Der p 2 is a major allergen of the house dust mite Dermatophagoides pteronyssinus. The site considered here was a patch of strands and adjoining loops, with charged, polar and hydrophobic residues side by side.

Target sequence: DQVDVKDCANHEIKKVLVPGCHGSEPCIIHRGKPFQLEAVFEANQNTKTAKIEIKASIDGLEVDVPGIDPNACHYMKCPLVKGQQYDIKYTWNVPKIAPKSENVVVTVKVMGDDGVLACAIATHAKIRD

The starting binder was an antibody Fv: VH: QVQLQESGPGLVKPSETLSLTCTVSGFSVSDYGWHWVRQAPGKGLEWLGVIFPDGGTYYNTPFTSRLTISVDTSKNQFSLKLSSVTAADTAVYYCARLASAGEAHWGQGTLVTVSS VL: EIVLTQSPDFQSVTPKEKVTITCRASQSLDMLLHWYQQKPDQSPKLLIKHADDLESGIPSRFSGSGSGTDFTLTINSLEAEDAATYYCQQTQGGQVTFGQGTKLEIK

A model of the two together, with the target as the first chain:
């Protein structure tokens, strides 16, 4: 369902959907399980490439996010056309060794040929078993 | 209401080990990562390290050989040991939960003096 | 290591005036920069998180802006109680780093 995110670009993201999560309520990431999300955004540029960059802050410390395919064009039809909407569905296989925390921030940025395509900060995530 | 309280000796001799404990109330130490930060007199804030609920630690690079942070979930506490101290380790030591998605919480700080 | 450089180091200010403090990062932080206030003999207090999110209970005269490498903390109408040292803080690269601090005193 639709979840709240903080925009860190120019509001290109129109909605973010996570099964089992709603609005500003806690959204649980289960260690060792798949985590599914969908994002809809409007392209702000014509671009042939789209690179996903993900950073996670766990209790105020940025940590690596392993297992991310950085090529967003594997999940949507590139090239992107300025002004068009695109829908990305992504599944992340959460490592069993990921740190548990109730205090998680995830930043997702997508980069195109001419700069930032989209940027979102998720502040309601929890990492649990 | 969340409170963090540092405890431990205020005076430590050079070459010995500085040992402090932070007692947490209002939250379980098992739910968050917990930090140590220090401040030498008249100086700025210096991060020492963090411990996560499963025991994983990250230390500021200059301290990796001297610093140990640990957690005791049965007492709802986490602790700091800094070995081989010198006068340069004289500081106010804070335990903290730092900003991320939620609020930050700091202890009141405890001065530790390293002196002969 | 990411270095945070604040400016100025010290400023003597008049009540009701607008004050700006800058923090420059040696690498991009996107918006993951926080501001703390520390009054004499007190622990630091979080003012702003994620560059521009005012923490609950902080007066609206405080605001933050910026992204990437250049960030600003603004106090729009300084009060006497705002005399303190201000620190920026970042968490990128597996390390927590604070700026060197900016001390504000009231004239």
């Amino acid at each position: 369902d639709q979840v709240d995110v903080k925009d860190c670009a120019n509001h290109e993201i129109k909605k973010v959907l996570v099964p089992g999560c709603h609005g500003s309520e806690p959204c649980i990431i289960h260690r060792g399980k798949p985590f599914q999300l969908e994002a809809v955004f409007e392209a702000n540029q014509n671009t042939k490439t789209a690179k996903i960059e993900i950073k996670a802050s766990i209790d105020g410390l940025e940590v690596d996010v392993p297992g991310i395919d950085p090529n967003a064009c594997h999940y949507m039809k590139c090239p992107l056309v300025k002004g068009q909407q695109y829908d990305i569905k992504y599944t992340w296989n959460v490592p069993k060794i990921a740190p548990k925390s109730e205090n998680v921030v995830v930043t997702v940025k997508v980069m195109g040929d001419d700069g930032v395509l989209a940027c979102a900060i998720a502040t309601h995530a929890k990492i649990r078993d | 209401q969340v409170q963090l309280q540092e405890s431990g000796p205020g005076l430590v001799k050079p070459s010995e080990t500085l040992s402090l404990t932070c007692t947490v109330s209002g939250f379980s130490v098992s739910d968050y990562g917990w930090h140590w930060v220090r401040q030498a007199p008249g100086k700025g804030l210096e991060w020492l390290g963090v411990i996560f609920p499963d025991g994983g630690t990250y230390y500021n690079t200059p301290f990796t050989s001297r610093l140990t942070i640990s957690v005791d979930t049965s007492k709802n506490q986490f602790s700091l040991k800094l070995s081989s101290v010198t006068a340069a380790d004289t500081a106010v030591y804070y335990c903290a939960r730092l900003a991320s998605a939620g609020e930050a919480h700091w202890g009141q700080g405890t001065l530790v003096t390293v002196s002969s | 290591e990411i270095v945070l450089t604040q400016s100025p180091d010290f400023q003597s200010v008049t009540p009701k005036e607008k004050v700006t403090i800058t923090c420059r990062a040696s690498q991009s932080l996107d918006m993951l920069l926080h501001w703390y206030q520390q009054k004499p003999d007190q622990s630091p207090k979080l003012l702003i998180k994620h560059a521009d999110d005012l923490e609950s209970g902080i007066p609206s005269r405080f605001s933050g802006s910026g992204s990437g490498t250049d960030f600003t903390l603004t106090i729009n109408s300084l009060e006497a109680e705002d005399a303190a040292t201000y620190y920026c803080q970042q968490t990128q690269g597996g390390q927590v780093t604070f700026g060197q601090g900016t001390k504000l005193e009231i004239k």

Binder residues are marked HC for heavy chain or LC for light chain, and unmarked residues belong to the target. Numbering is sequential along each chain and follows no antibody scheme. All structures and binding effects described here were computed, and only experiments could confirm them.

In the starting model, HC G33 and HC H35 hydrogen-bonded to D59, while HC W47, HC F52 and HC Y58 gathered around L61. The CDR-H3 backbone hydrogen-bonded to N103, and light-chain aspartates paired with K6, K55 and K109. This Fv was the first working design, meaning the best so far, on which each mutation was made and against which it was ranked.

The first trial, HC D54→E in CDR-H2, ranked better. The aspartate had only grazed target P99, whereas the glutamate formed salt bridges with R31 and K100. One extra methylene probably brought the same negative charge within reach of these basic residues. Hydrogen bonds from HC D31 to E102 and from LC Q92 to K55 were lost, but the mutation entered the working design.

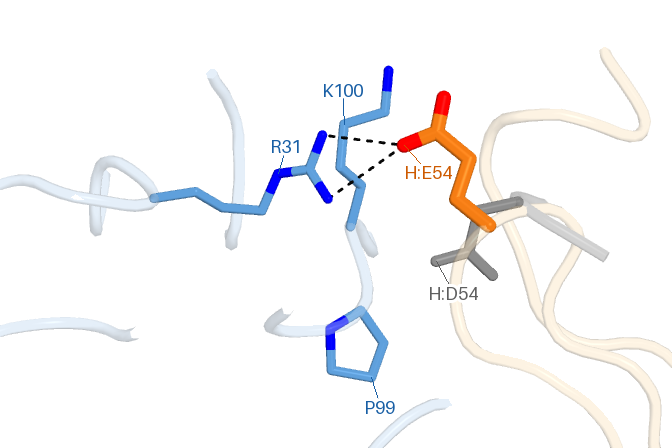
HC D54→E, with the old side chain in gray, the new one in orange, and target R31, P99 and K100 in blue. These views use one predicted model apiece and draw its polar contacts as dashes; the description keeps to bonds found in a majority of the models.

With LC M31→Y in CDR-L1, the Fv was predicted to bind far worse. Methionine had rested against K6, C8 and I121, and the tyrosine variant could not be placed reliably on the target. A rigid ring may not fit where a slender, flexible side chain did. Methionine stayed.

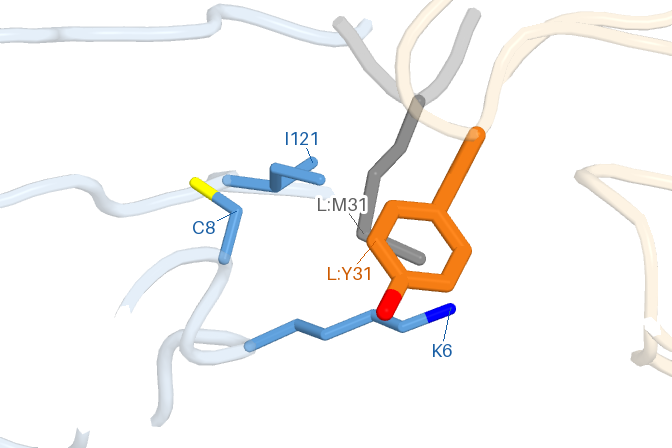
LC M31→Y, shown with target K6, C8 and I121.

LC T91→N, in CDR-L3, left the ranking about the same. Asparagine preserved threonine's contact with G60 and its main-chain hydrogen bond with E62, and added bonds to S57 and the G60 backbone. However, HC S100 lost contacts with S57, and HC L98 lost its bond to N103. Gains and losses seemingly cancelled, and threonine was retained.

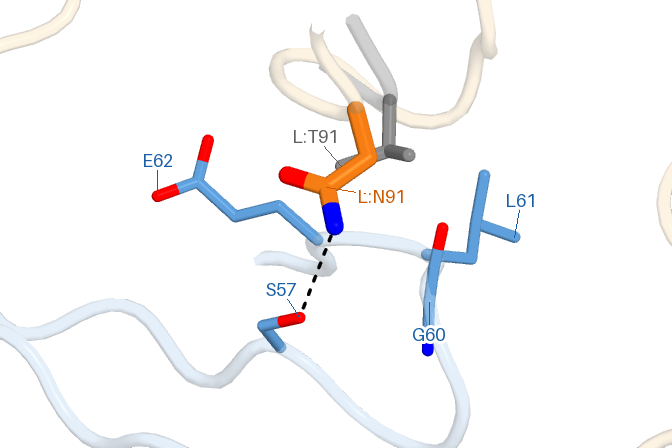
LC T91→N beside target S57, G60, L61 and E62.

In CDR-H3, HC L98→Y ranked about level with the working design. The backbone bond to N103 survived, and the tyrosine added packing against D59 and G60. Possibly offsetting this, HC S100 lost hydrogen bonds to S57, and HC D31 moved close to the like-charged E102. The mutation was not kept.

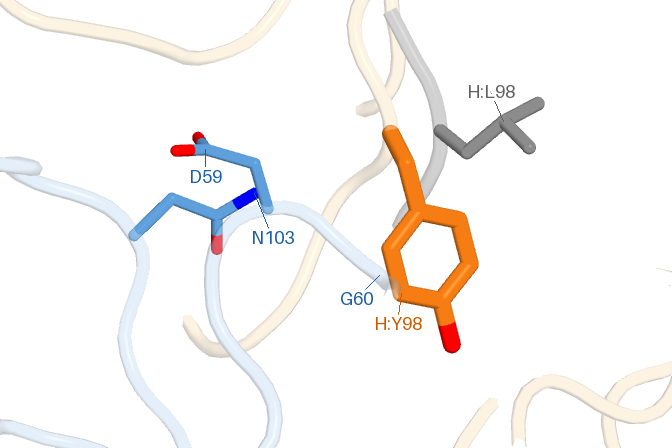
HC L98→Y with target D59, G60 and N103.

HC A101→S, in the same loop, was predicted to bind better. Like alanine, serine touched T123 and bonded to N103 through its backbone, but its hydroxyl also reached the backbone of V104. The LC Q92 bond to K55 returned as well. A small polar group plausibly suited this spot because it could satisfy the target's main chain with little added bulk. The serine was carried forward.

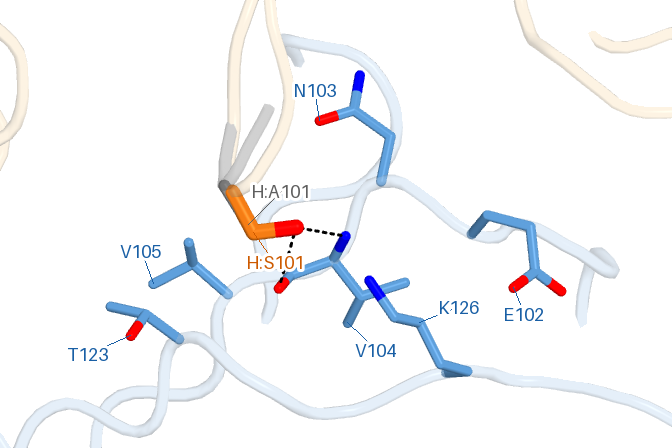
HC A101→S among target E102, N103, V104, V105, T123 and K126.

The charge reversal HC D31→K, in CDR-H1, ranked worse. The aspartate had made only glancing contact with target K100 and S101. With lysine, the Fv adopted a different pose, in which the new residue formed a salt bridge with E62 and a main-chain hydrogen bond with D64. That salt bridge belonged to another arrangement, so it could not be read as an addition to the existing interface. Aspartate remained.

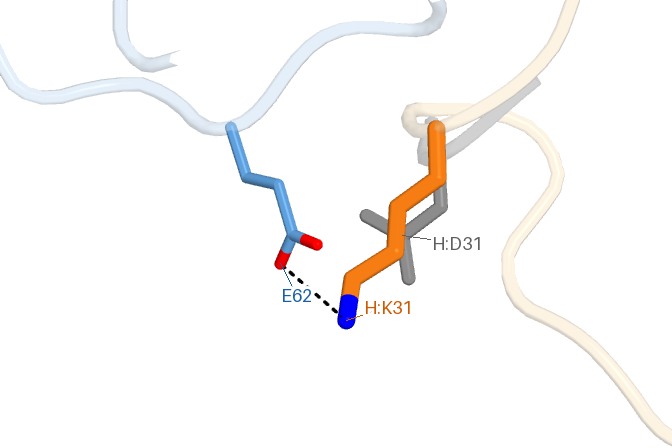
HC D31→K and target E62, with the old binder laid onto the new pose.

Predicted binding was far worse after LC Q92→Y in CDR-L3. Glutamine had hydrogen-bonded to K55 and leaned on E62, while tyrosine yielded no dependable model of the complex. The ring probably could not reproduce the amide's fit beside these charged residues, and the mutation was dropped.

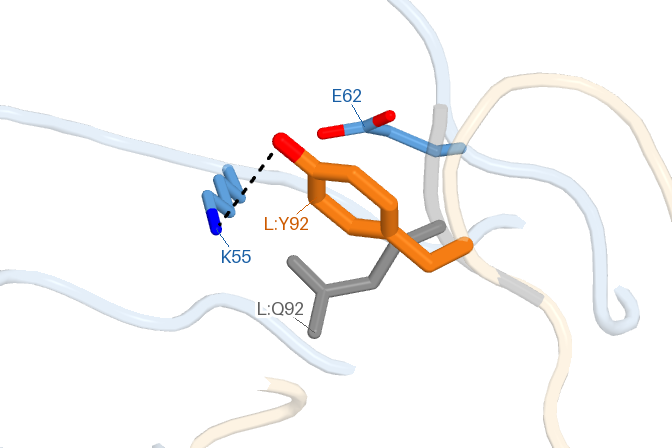
LC Q92→Y, shown with target K55 and E62.

Further along that loop, LC G94→M ranked far worse and was set aside. Glycine had merely brushed L61 and E62, yet replacing it left the binding arrangement uncertain. Such light contacts did not explain the result. The loop may have needed glycine's small size or backbone freedom.

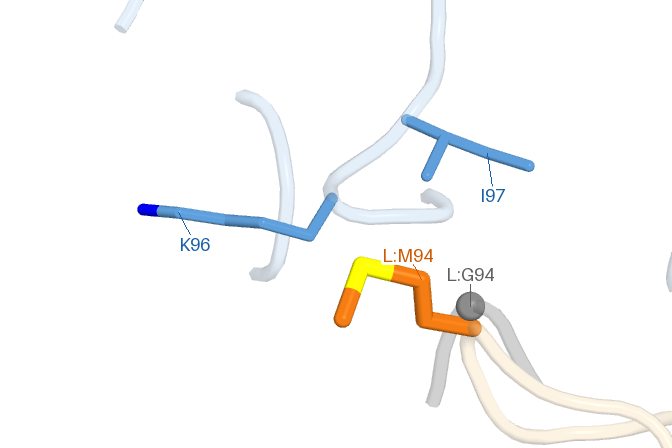
LC G94→M and target K96 and I97, with the old binder superimposed on the new pose.

LC V96→L, also in CDR-L3, was predicted to bind worse. Valine had lightly touched G60 and L61, and leucine skimmed only G60. Elsewhere, LC Q92 lost its bond to K55, LC M31 left K6, and the bond between LC T91 and E62 changed form. The larger side chain may have nudged its neighbors, and valine was kept.

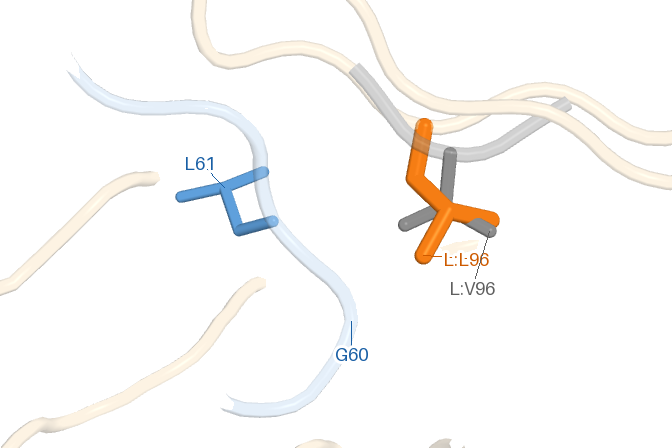
LC V96→L near target G60 and L61.

The trial of HC A99→P, in CDR-H3, gave a design that ranked better. Both residues made only marginal contact with G60 and N103. HC H35 gained packing against G60, while the HC E54 salt bridge to R31 and an HC S100 bond to the D59 backbone disappeared. These contacts offered no clear explanation, but proline restricts the backbone and may have held the loop in a useful shape. It joined the working design.

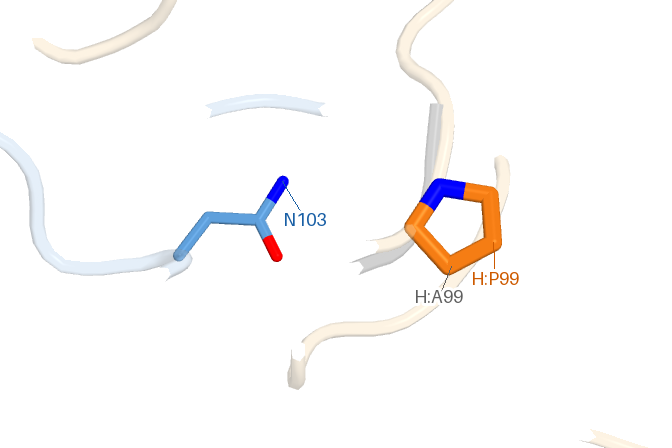
HC A99→P beside target N103.

HC Y32→H, in CDR-H1, made little difference to the ranking. Tyrosine had lain against E102 and N103, whereas the smaller histidine just reached D59. HC E54 regained its salt bridge with R31, perhaps compensating for the lost packing. Tyrosine stayed in place.

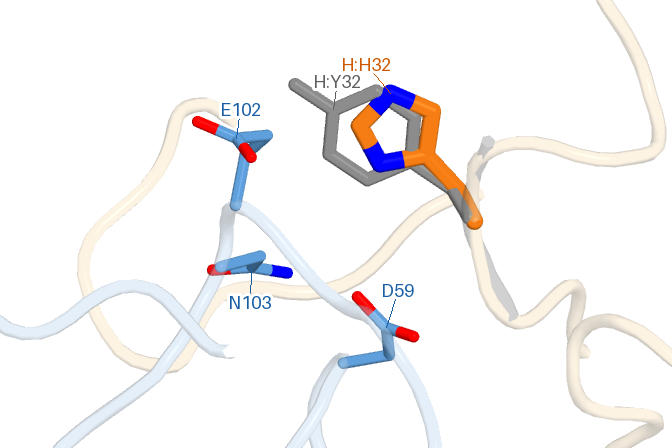
HC Y32→H with target D59, E102 and N103.

With HC V50→A in CDR-H2, predicted binding was essentially unchanged. Neither residue did more than graze L61, which may be why trimming the side chain was tolerated. HC F52 lost some packing while HC Y32 gained contacts, and the working design kept valine.

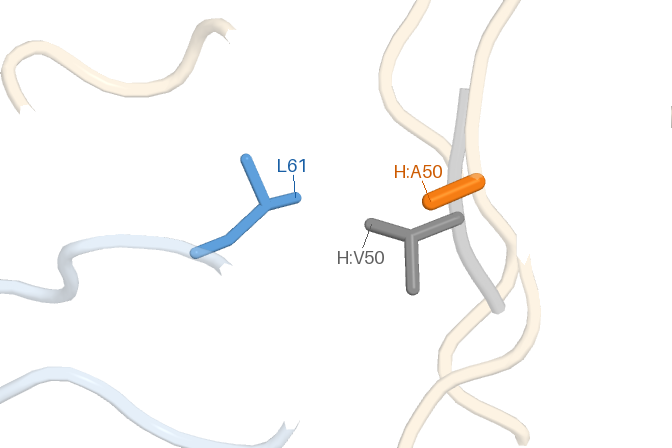
HC V50→A next to target L61.

LC G94→W, in CDR-L3, was predicted to bind far worse and was discarded. Glycine's faint contacts with L61 and E62 gave way to a complex too uncertain to interpret. Taken with the methionine result, this suggested a lack of room or a need for glycine's backbone angles, though no small replacement was tested.

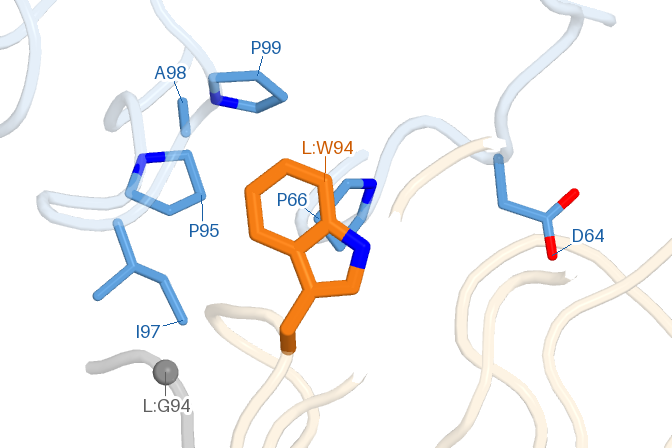
LC G94→W and target D64, P66, P95, I97, A98 and P99, with the old binder overlaid on the new pose.

In CDR-H3, HC P99→S ranked worse. Serine, like proline, scarcely met G60 and N103. The two interactions lost on introducing proline came back, although LC Q92 lost its bond to K55. Proline had now outranked both alanine and serine with similar direct contacts, supporting the inference that loop stiffness mattered. It was retained.

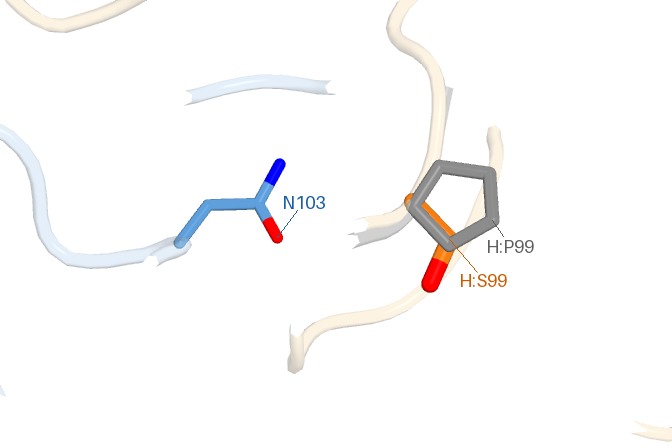
HC P99→S beside target N103.

HC G102→S, in the same loop, ranked about the same. Serine kept glycine's backbone bond to N103 and added a side-chain bond and packing there. Meanwhile, HC H35 lost contact with G60 and HC S101 with T123, which may have cancelled the gain. The mutation was not adopted.

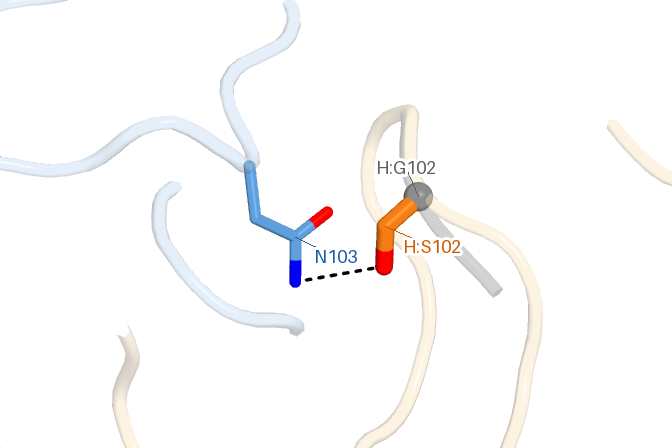
HC G102→S, shown with target N103.

The best design overall carried HC D54→E/A99→P/A101→S. It ranked far better than the start, and its interface was predicted with confidence.

Final sequence: VH: QVQLQESGPGLVKPSETLSLTCTVSGFSVSDYGWHWVRQAPGKGLEWLGVIFPEGGTYYNTPFTSRLTISVDTSKNQFSLKLSSVTAADTAVYYCARLPSSGEAHWGQGTLVTVSS VL: EIVLTQSPDFQSVTPKEKVTITCRASQSLDMLLHWYQQKPDQSPKLLIKHADDLESGIPSRFSGSGSGTDFTLTINSLEAEDAATYYCQQTQGGQVTFGQGTKLEIK

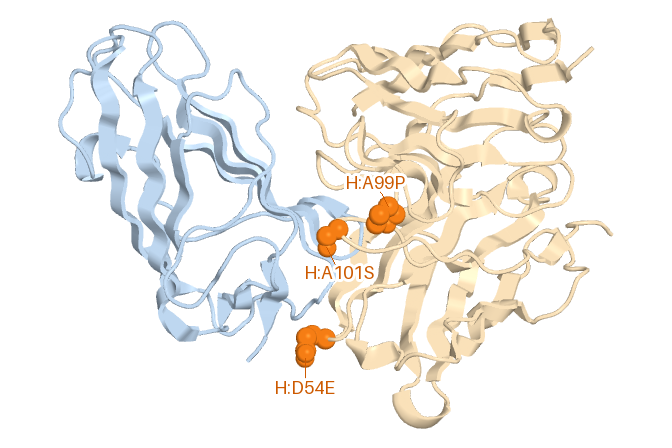
The whole final complex, with the target in pale blue, the binder in pale orange, and side chains that differ from the start as orange spheres.

The predictions favored a binder that held both the D59 to E62 stretch and the region around N103. At the first, aromatic HC W47, HC F52 and HC Y58 covered L61, while HC G33 and HC H35 bonded to D59 and the CDR-L3 backbone to E62. At the second, CDR-H3 supplied backbone hydrogen bonds and small hydroxyl side chains at HC S100 and HC S101, probably braced by proline at HC 99. The surrounding basic residues were met by acidic or polar partners: glutamate in preference to aspartate at HC 54, LC D30 at K109, LC D52 and LC D53 at K6, and LC Q92 at K55.

The predictions argued against tyrosine in place of LC M31 or LC Q92, bulky residues at LC G94, leucine at LC V96 and lysine at HC D31. Extra local contacts brought no clear benefit at LC 91, HC 98 or HC 102, where contacts elsewhere were lost in exchange.